Nanobody variants against a Leptospira YdhG-like protein

The starting design was a 124-residue nanobody that sat against helices and an adjoining loop of a YdhG-like domain-containing protein from Leptospira. All structures and binding outcomes here were computed, not measured.

Target sequence: MKNFESFFTKLKEDEKEIVSILREFVIETVPNVTEKISYNVPYYFLNSRICFIWPSSFPHGPKLGVEFGFCQGHLLSDPRQILRAGERKIVRSISYHSKNEIDLRTLRNFLLEAVILDDQIKPAFKRKR

Starting nanobody: QVQLQESGGGLVQTGGSLRLSCKASGRTFGDLAMAWSRQAPGKQREFVASIQSKNGFTYYSGSVKGRFTVSRDNAKETVYLQMNDLKPEDSAVYYCAASTLGGIIVGLSDVDYWGRGTQVTVSS

Computed backbone of the complex, before any changes:
């Protein structure tokens, strides 16, 4: 079955470091998170999907680099307009082109907000298709 | 360069109510995530409640959920803590907190600015 290691072997070299940093960050920040491969990329779950890591080398990814996306990103506070929607209604994301672009303090703030919102909203939409 | 000034503390009997206010100045209030914490003598400061900058979602510690309500008035640049059904264990100095990152404050490490605090004393 597909797992993170099989996903990782398919990455370009410049993507591997970015993906490794982002994955470690998610797992350390949300230690009870479940990692699943969906659409051939890693998704992270609590009550619902929280976030994903989508490299440019995979279909529907960014043109360059690695995208970190929030599955309910439309609910996140973003006064500095860091997150991008594109044509997406509920997903918001940041693209990274090098490890030096990764601002983990800002990303942690978004991720923790997403976790809290997932916990608070779950009774209203739990197990809906 | 954000200044936070709490008010509304005082002495109240068990079962009573108080409303705390925190006036924020020095930055665009609507961009600030706001929170309340408290510190009782001999204890570590603990998170109480917070309110999201964007949609006004709130988050409460288990010890105050159902009794306390956090709210904000952006026009007055003020965050409030309505405290109902007060208990002696609610006695503490209450601190207003703010984060410039936006979002919702869920822990004290997220705080950029602290107020000076206001004393709440709940007598039996």
């Amino acid at each position: 079955m597909k797992n993170f290691e099989s996903f990782f072997t398919k990455l370009k070299e410049d993507e591997k470091e970015i993906v490794s940093i982002l994955r470690e960050f998610v797992i350390e920040t949300v230690p009870n998170v479940t990692e699943k491969i969906s659409y051939n990329v890693p998704y992270y779950f609590l009550n619902s999907r929280i976030c994903f890591i989508w490299p440019s080398s995979f279909p529907h990814g960014p043109k360059l680099g690695v995208e970190f996306g929030f599955c309910q990103g439309h609910l996140l506070s973003d006064p500095r307009q860091i997150l991008r929607a594109g044509e997406r209604k509920i997903v918001r994301s940041i693209s990274y082109h090098s490890k030096n672009e990764i601002d983990l303090r800002t990303l942690r703030n978004f991720l923790l907000e997403a976790v809290i919102l997932d916990d608070q909203i779950k009774p209203a939409f739990k197990r809906k298709r | 360069q954000v200044q936070l000034q709490e008010s509304g503390g005082g002495l109240v009997q068990t079962g009573g109510s108080l409303r705390l206010s925190c006036k924020a100045s020095g930055r665009t209030f609507g961009d600030l995530a706001m929170a309340w914490s408290r510190q009782a003598p001999g204890k570590q400061r603990e998170f109480v409640a917070s309110i999201q900058s964007k949609n006004g979602f709130t988050y409460y510690s288990g010890s105050v959920k159902g009794r306390f309500t956090v709210s904000r008035d952006n026009a007055k640049e003020t965050v409030y803590l309505q405290m109902n059904d007060l208990k002696p264990e609610d006695s503490a100095v209450y601190y207003c907190a703010a984060s410039t990152l936006g979002g919702i404050i869920v822990g004290l490490s997220d705080v950029d600015y602290w107020g000076r605090g206001t004393q709440v004393t709940v007598s039996s």

Numbering runs sequentially along each chain, without an antibody scheme. In CDR2, the nanobody's Q52, S53, K54 and N55 hydrogen-bonded to the target's H74, L75, S77 and E113, while F57, T58 and Y59 covered the target helix from I116 to I121. In CDR3, L101, I104 and V106 lay along the target's R105 to I116, and D112 formed a salt bridge with R105. D31 in CDR1 rested against the target's P79.

If tested, T100D should come out ahead of the starting design. This CDR3 threonine had no steady contact, and the aspartate only grazed the target's P79, so any benefit was probably indirect. The backbones of nearby G102 and G103 gained hydrogen bonds to the target's N109 and S77, while Q52 and N55 lost some contacts. The variant became the running best.

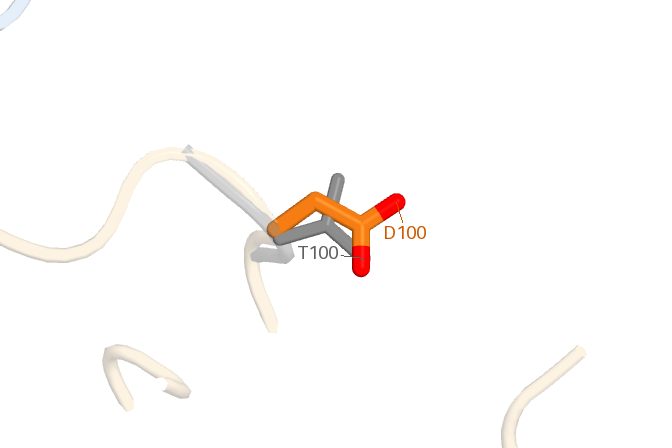
T100D in close-up, with the old side chain gray and the new one orange; target residues, blue in these views, are too distant to be drawn here. Here and below, any dashes link polar atoms that lie close in one sampled model; the description keeps to bonds found in a majority of the models.

Against the running best, the D31I and S53Q variant lost on predicted affinity. Isoleucine met the target's P79 as aspartate had. At 53, serine's hydrogen bond to the target's S77 gave way to glutamine lying against S77 and P79, and G103 lost its bond to S77 too. Those losses may explain the result, but neither mutation was tried alone.

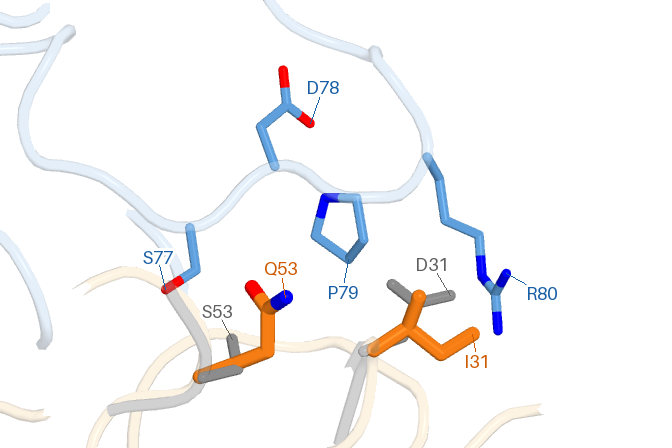
D31I and S53Q with the target's S77, D78, P79 and R80.

The predicted consequence of Q52N was greatly strengthened binding. Glutamine had hydrogen-bonded to the target's E113 and L75 backbone. Asparagine, one carbon shorter, bonded to E113 and S77, apparently a better span for tying helix to loop. D100 gained a salt bridge with the target's R80, K54 settled against L75 and L101 reached T106, although S53, G102 and G103 each lost a hydrogen bond. Q52N was carried forward alongside T100D.

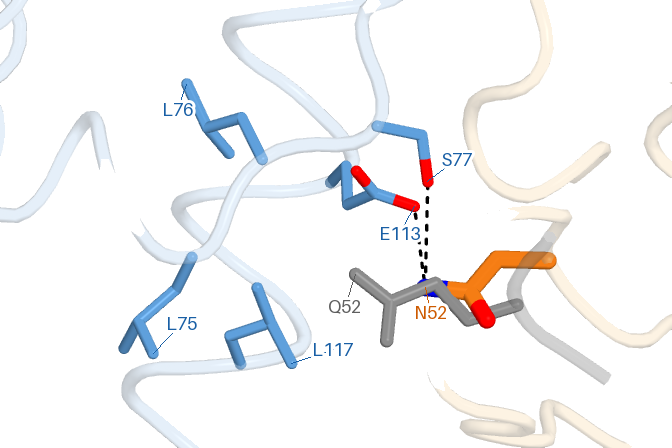
Q52N with the target's L75, L76, S77, E113 and L117.

For L101H, the computed verdict on binding was neutral. Leucine in CDR3 had lain against the target's R105, T106 and N109, whereas histidine kept only N109. The D100 salt bridge and hydrogen bonds from K54 and G103 also went. The contacts did not explain why this cost so little, and leucine stayed.

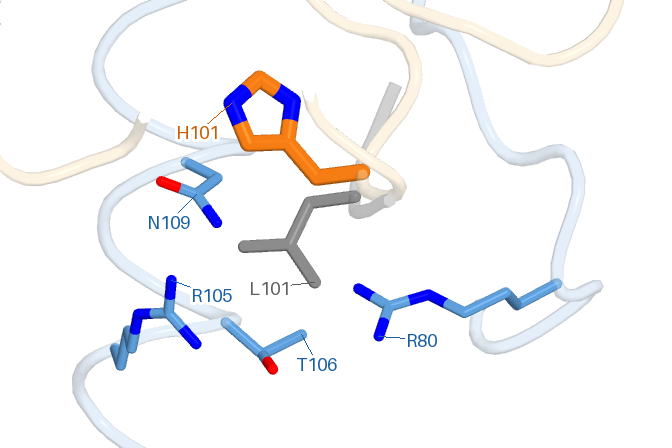
L101H with the target's R80, R105, T106 and N109.

G102K should come out far behind the running best if tested. Glycine's backbone had hydrogen-bonded to the target's S77, while lysine lay against N109 without that bond. Despite gains elsewhere, D31 left the target's P79, K54 left L75 and the D100 salt bridge broke. A side chain here probably kept CDR3 from approaching the target loop as closely.

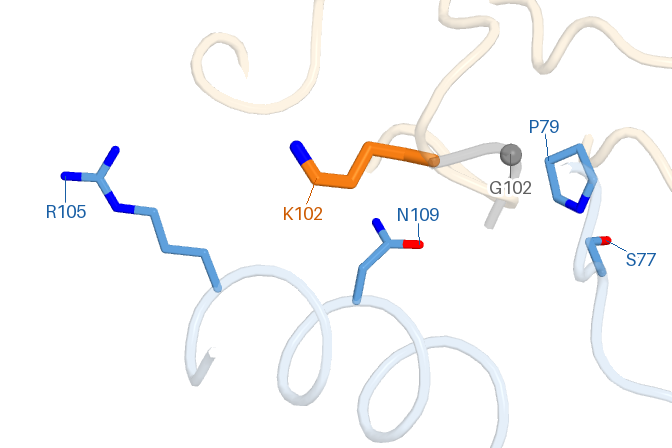
G102K with the target's S77, P79, R105 and N109.

The S53G variant lost heavily to the running best on predicted affinity. In this background serine only brushed the target's S77 and P79, yet removing its side chain cost N52 its bond to S77 and L101 its contact with the target's T106. Serine may have held CDR2 in shape, which flexible glycine would do less well.

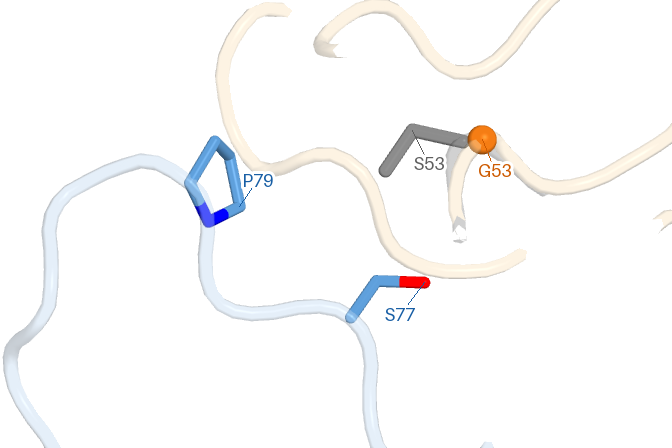
S53G with the target's S77 and P79.

D110E was predicted to preserve binding. This CDR3 position hydrogen-bonded to the target's R105 through its backbone, so a longer acid could do the same. F57 lost touch with the target's I121 and D100 lost its salt bridge, at no evident cost. The running best was unchanged.

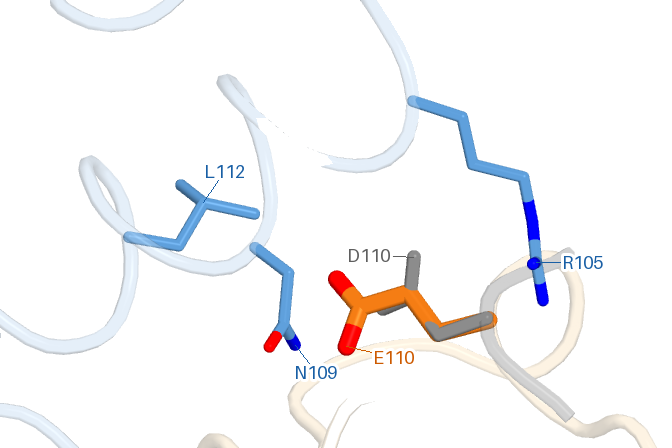
D110E with the target's R105, N109 and L112.

The modelled verdict on G102F was strongly unfavorable for binding. The ring lay against the target's R105, T106 and N109, but the backbone bond to S77 disappeared, L101 shifted from R105 to R80, and D31 and D100 lost their contacts. Charged and aromatic replacements had thus fared alike, suggesting that the loop needed glycine's small size or backbone freedom.

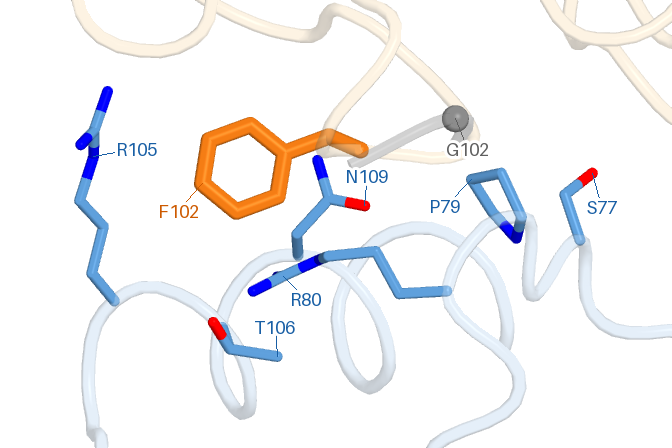
G102F with the target's S77, P79, R80, R105, T106 and N109.

Tested together, K54H and Y59M should come out behind the running best. Histidine reproduced lysine's contacts with the target from H74 to S77, and methionine still touched the target's I116, although V106 came away from L112. Losing lysine's charge or tyrosine's broad ring could have mattered, but the contacts did not settle which.

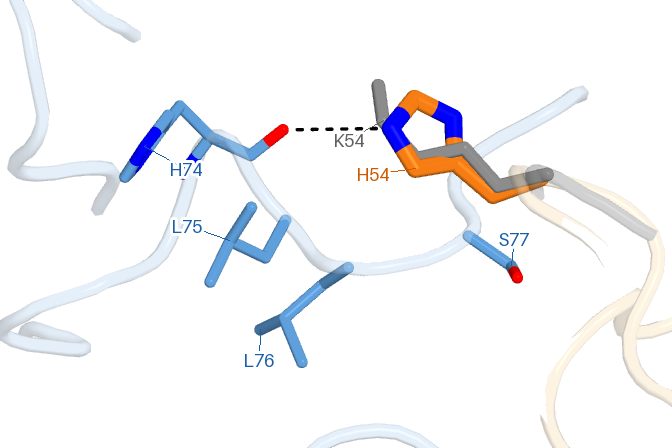
K54H with the target's H74, L75, L76 and S77.

On predicted affinity, the S109D variant tied with the running best. Both side chains at this CDR3 position only skimmed the target's R105, and the added negative charge formed no salt bridge with it. Serine was retained.

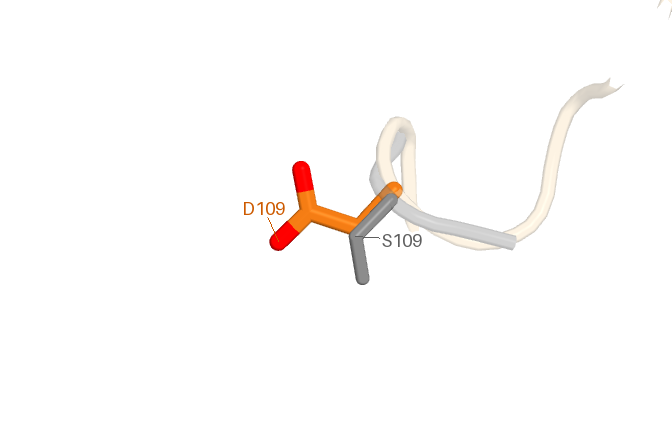
S109D, with no target residue near enough to be drawn.

The expected consequence of D31P was binding much as before. Proline rested against the target's P79 as aspartate had, suggesting that this CDR1 contact did not depend on charge. I104 gained a backbone hydrogen bond to the target's N109, but the mutation was not kept.

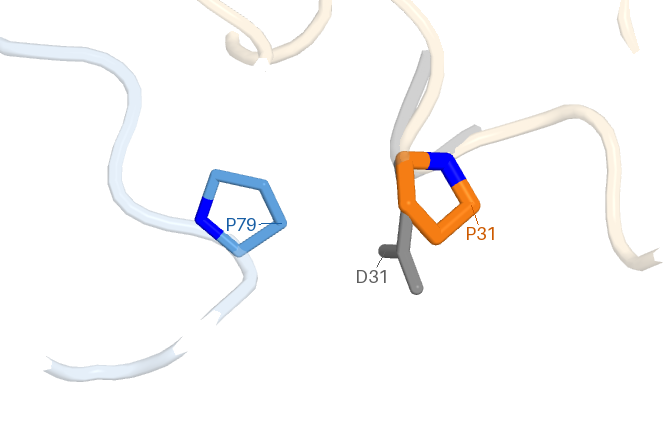
D31P with the target's P79.

For L101I, the predicted effect on binding was very unfavorable. Isoleucine kept the target's R105 and N109 and traded T106 for R80, while the backbone bonds from G102 to the target's S77 and from I104 to E113 were lost. Since histidine had been tolerated, the likely problem was isoleucine's branch next to the backbone, which can restrict a loop's shape.

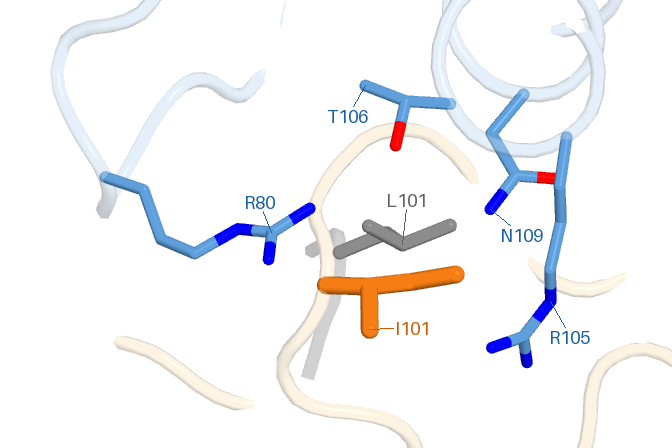
L101I with the target's R80, R105, T106 and N109.

If tested, Y59G should fall far behind the running best. The CDR2 tyrosine had covered the target's I116, whereas glycine made no lasting contact, and the D100 salt bridge also disappeared. The change probably uncovered a hydrophobic patch and may have loosened the nanobody's own strand.

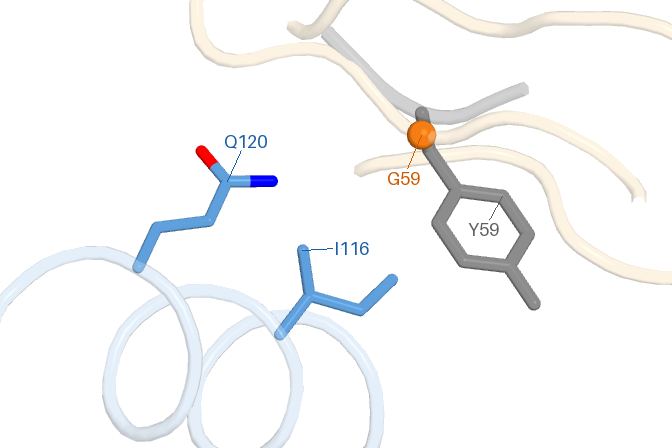
Y59G with the target's I116 and Q120.

Against the running best, the N52H variant lost a great deal of predicted affinity. Asparagine had linked the target's S77 and E113, but with histidine the complex could not be modelled reliably, so its contacts were unknown. The ring may have been too bulky for the space.

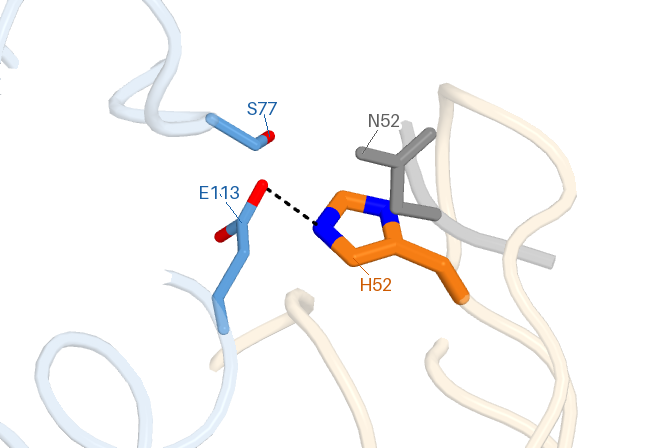
N52H with the target's S77 and E113.

Combining N52Q and D110L was predicted to weaken binding greatly. Glutamine returned to the target's L75 backbone and E113, giving up S77, and the K54 and L101 contacts that had arrived with asparagine vanished. Leucine at 110 kept the backbone bond to the target's R105. Because Q52N alone had been a large gain, its reversal was the likelier cause.

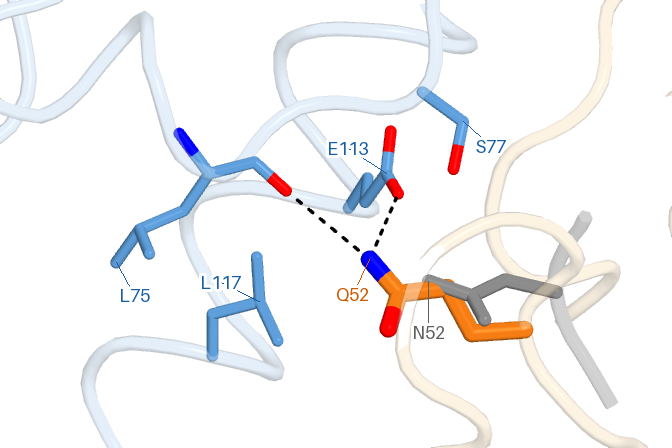
N52Q with the target's L75, S77, E113 and L117.

For L108P with D110L, the computed verdict on binding was favorable. Neither residue at 108 held a steady target contact, though proline may have stiffened CDR3. L110 kept the backbone bond to the target's R105 and added contact with N109. F57 spread onto the target's I116 and Q120, and L101 reached R80, while T58 lost its bond to Q120 and I104 left E113. Neither mutation could be credited alone, and both were kept.

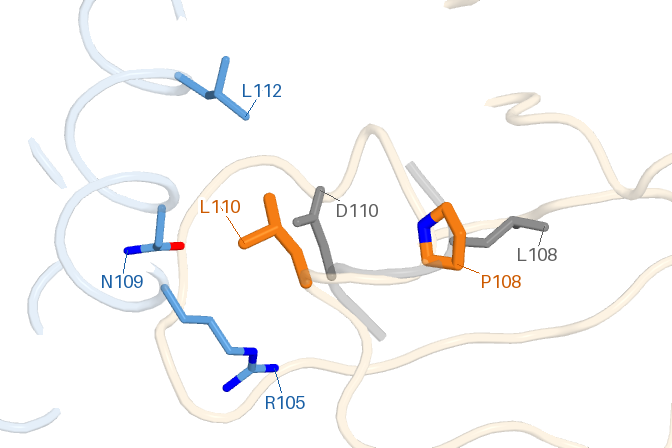
L108P and D110L with the target's R105, N109 and L112.

The best design overall carried Q52N, T100D, L108P and D110L. It was predicted to bind far better than the start, with a confidently modelled interface.

Final nanobody: QVQLQESGGGLVQTGGSLRLSCKASGRTFGDLAMAWSRQAPGKQREFVASINSKNGFTYYSGSVKGRFTVSRDNAKETVYLQMNDLKPEDSAVYYCAASDLGGIIVGPSLVDYWGRGTQVTVSS

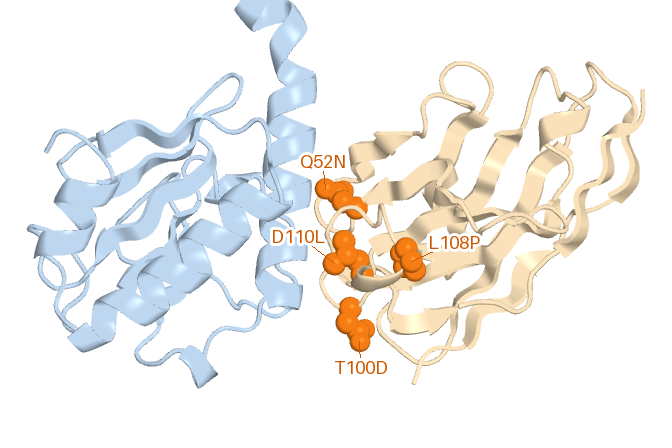
The final complex, with the target pale blue, the nanobody pale orange and the side chains that differ from the start as orange spheres.

The predictions favored a binder that tied the target's S77 loop to the neighboring helix. That meant a short amide at nanobody position 52 bridging the target's S77 and E113, serine at 53, and glycine at 102 bringing its backbone to S77. K54 lay along the target's H74 to S77, while the aromatic F57 and Y59, with I104, covered the hydrophobic surface around I116. Near the target's R105 and N109, the preferred design had leucines at 101 and 110, proline at 108, backbone hydrogen bonds and a salt bridge from D112, which was never varied. Aspartate was preferred to threonine at 100, although its salt bridge seemed dispensable, and positions 31 and 109 tolerated some change. The predictions argued against larger residues at 52 or 102, isoleucine at 101, and glycine at 53 or 59.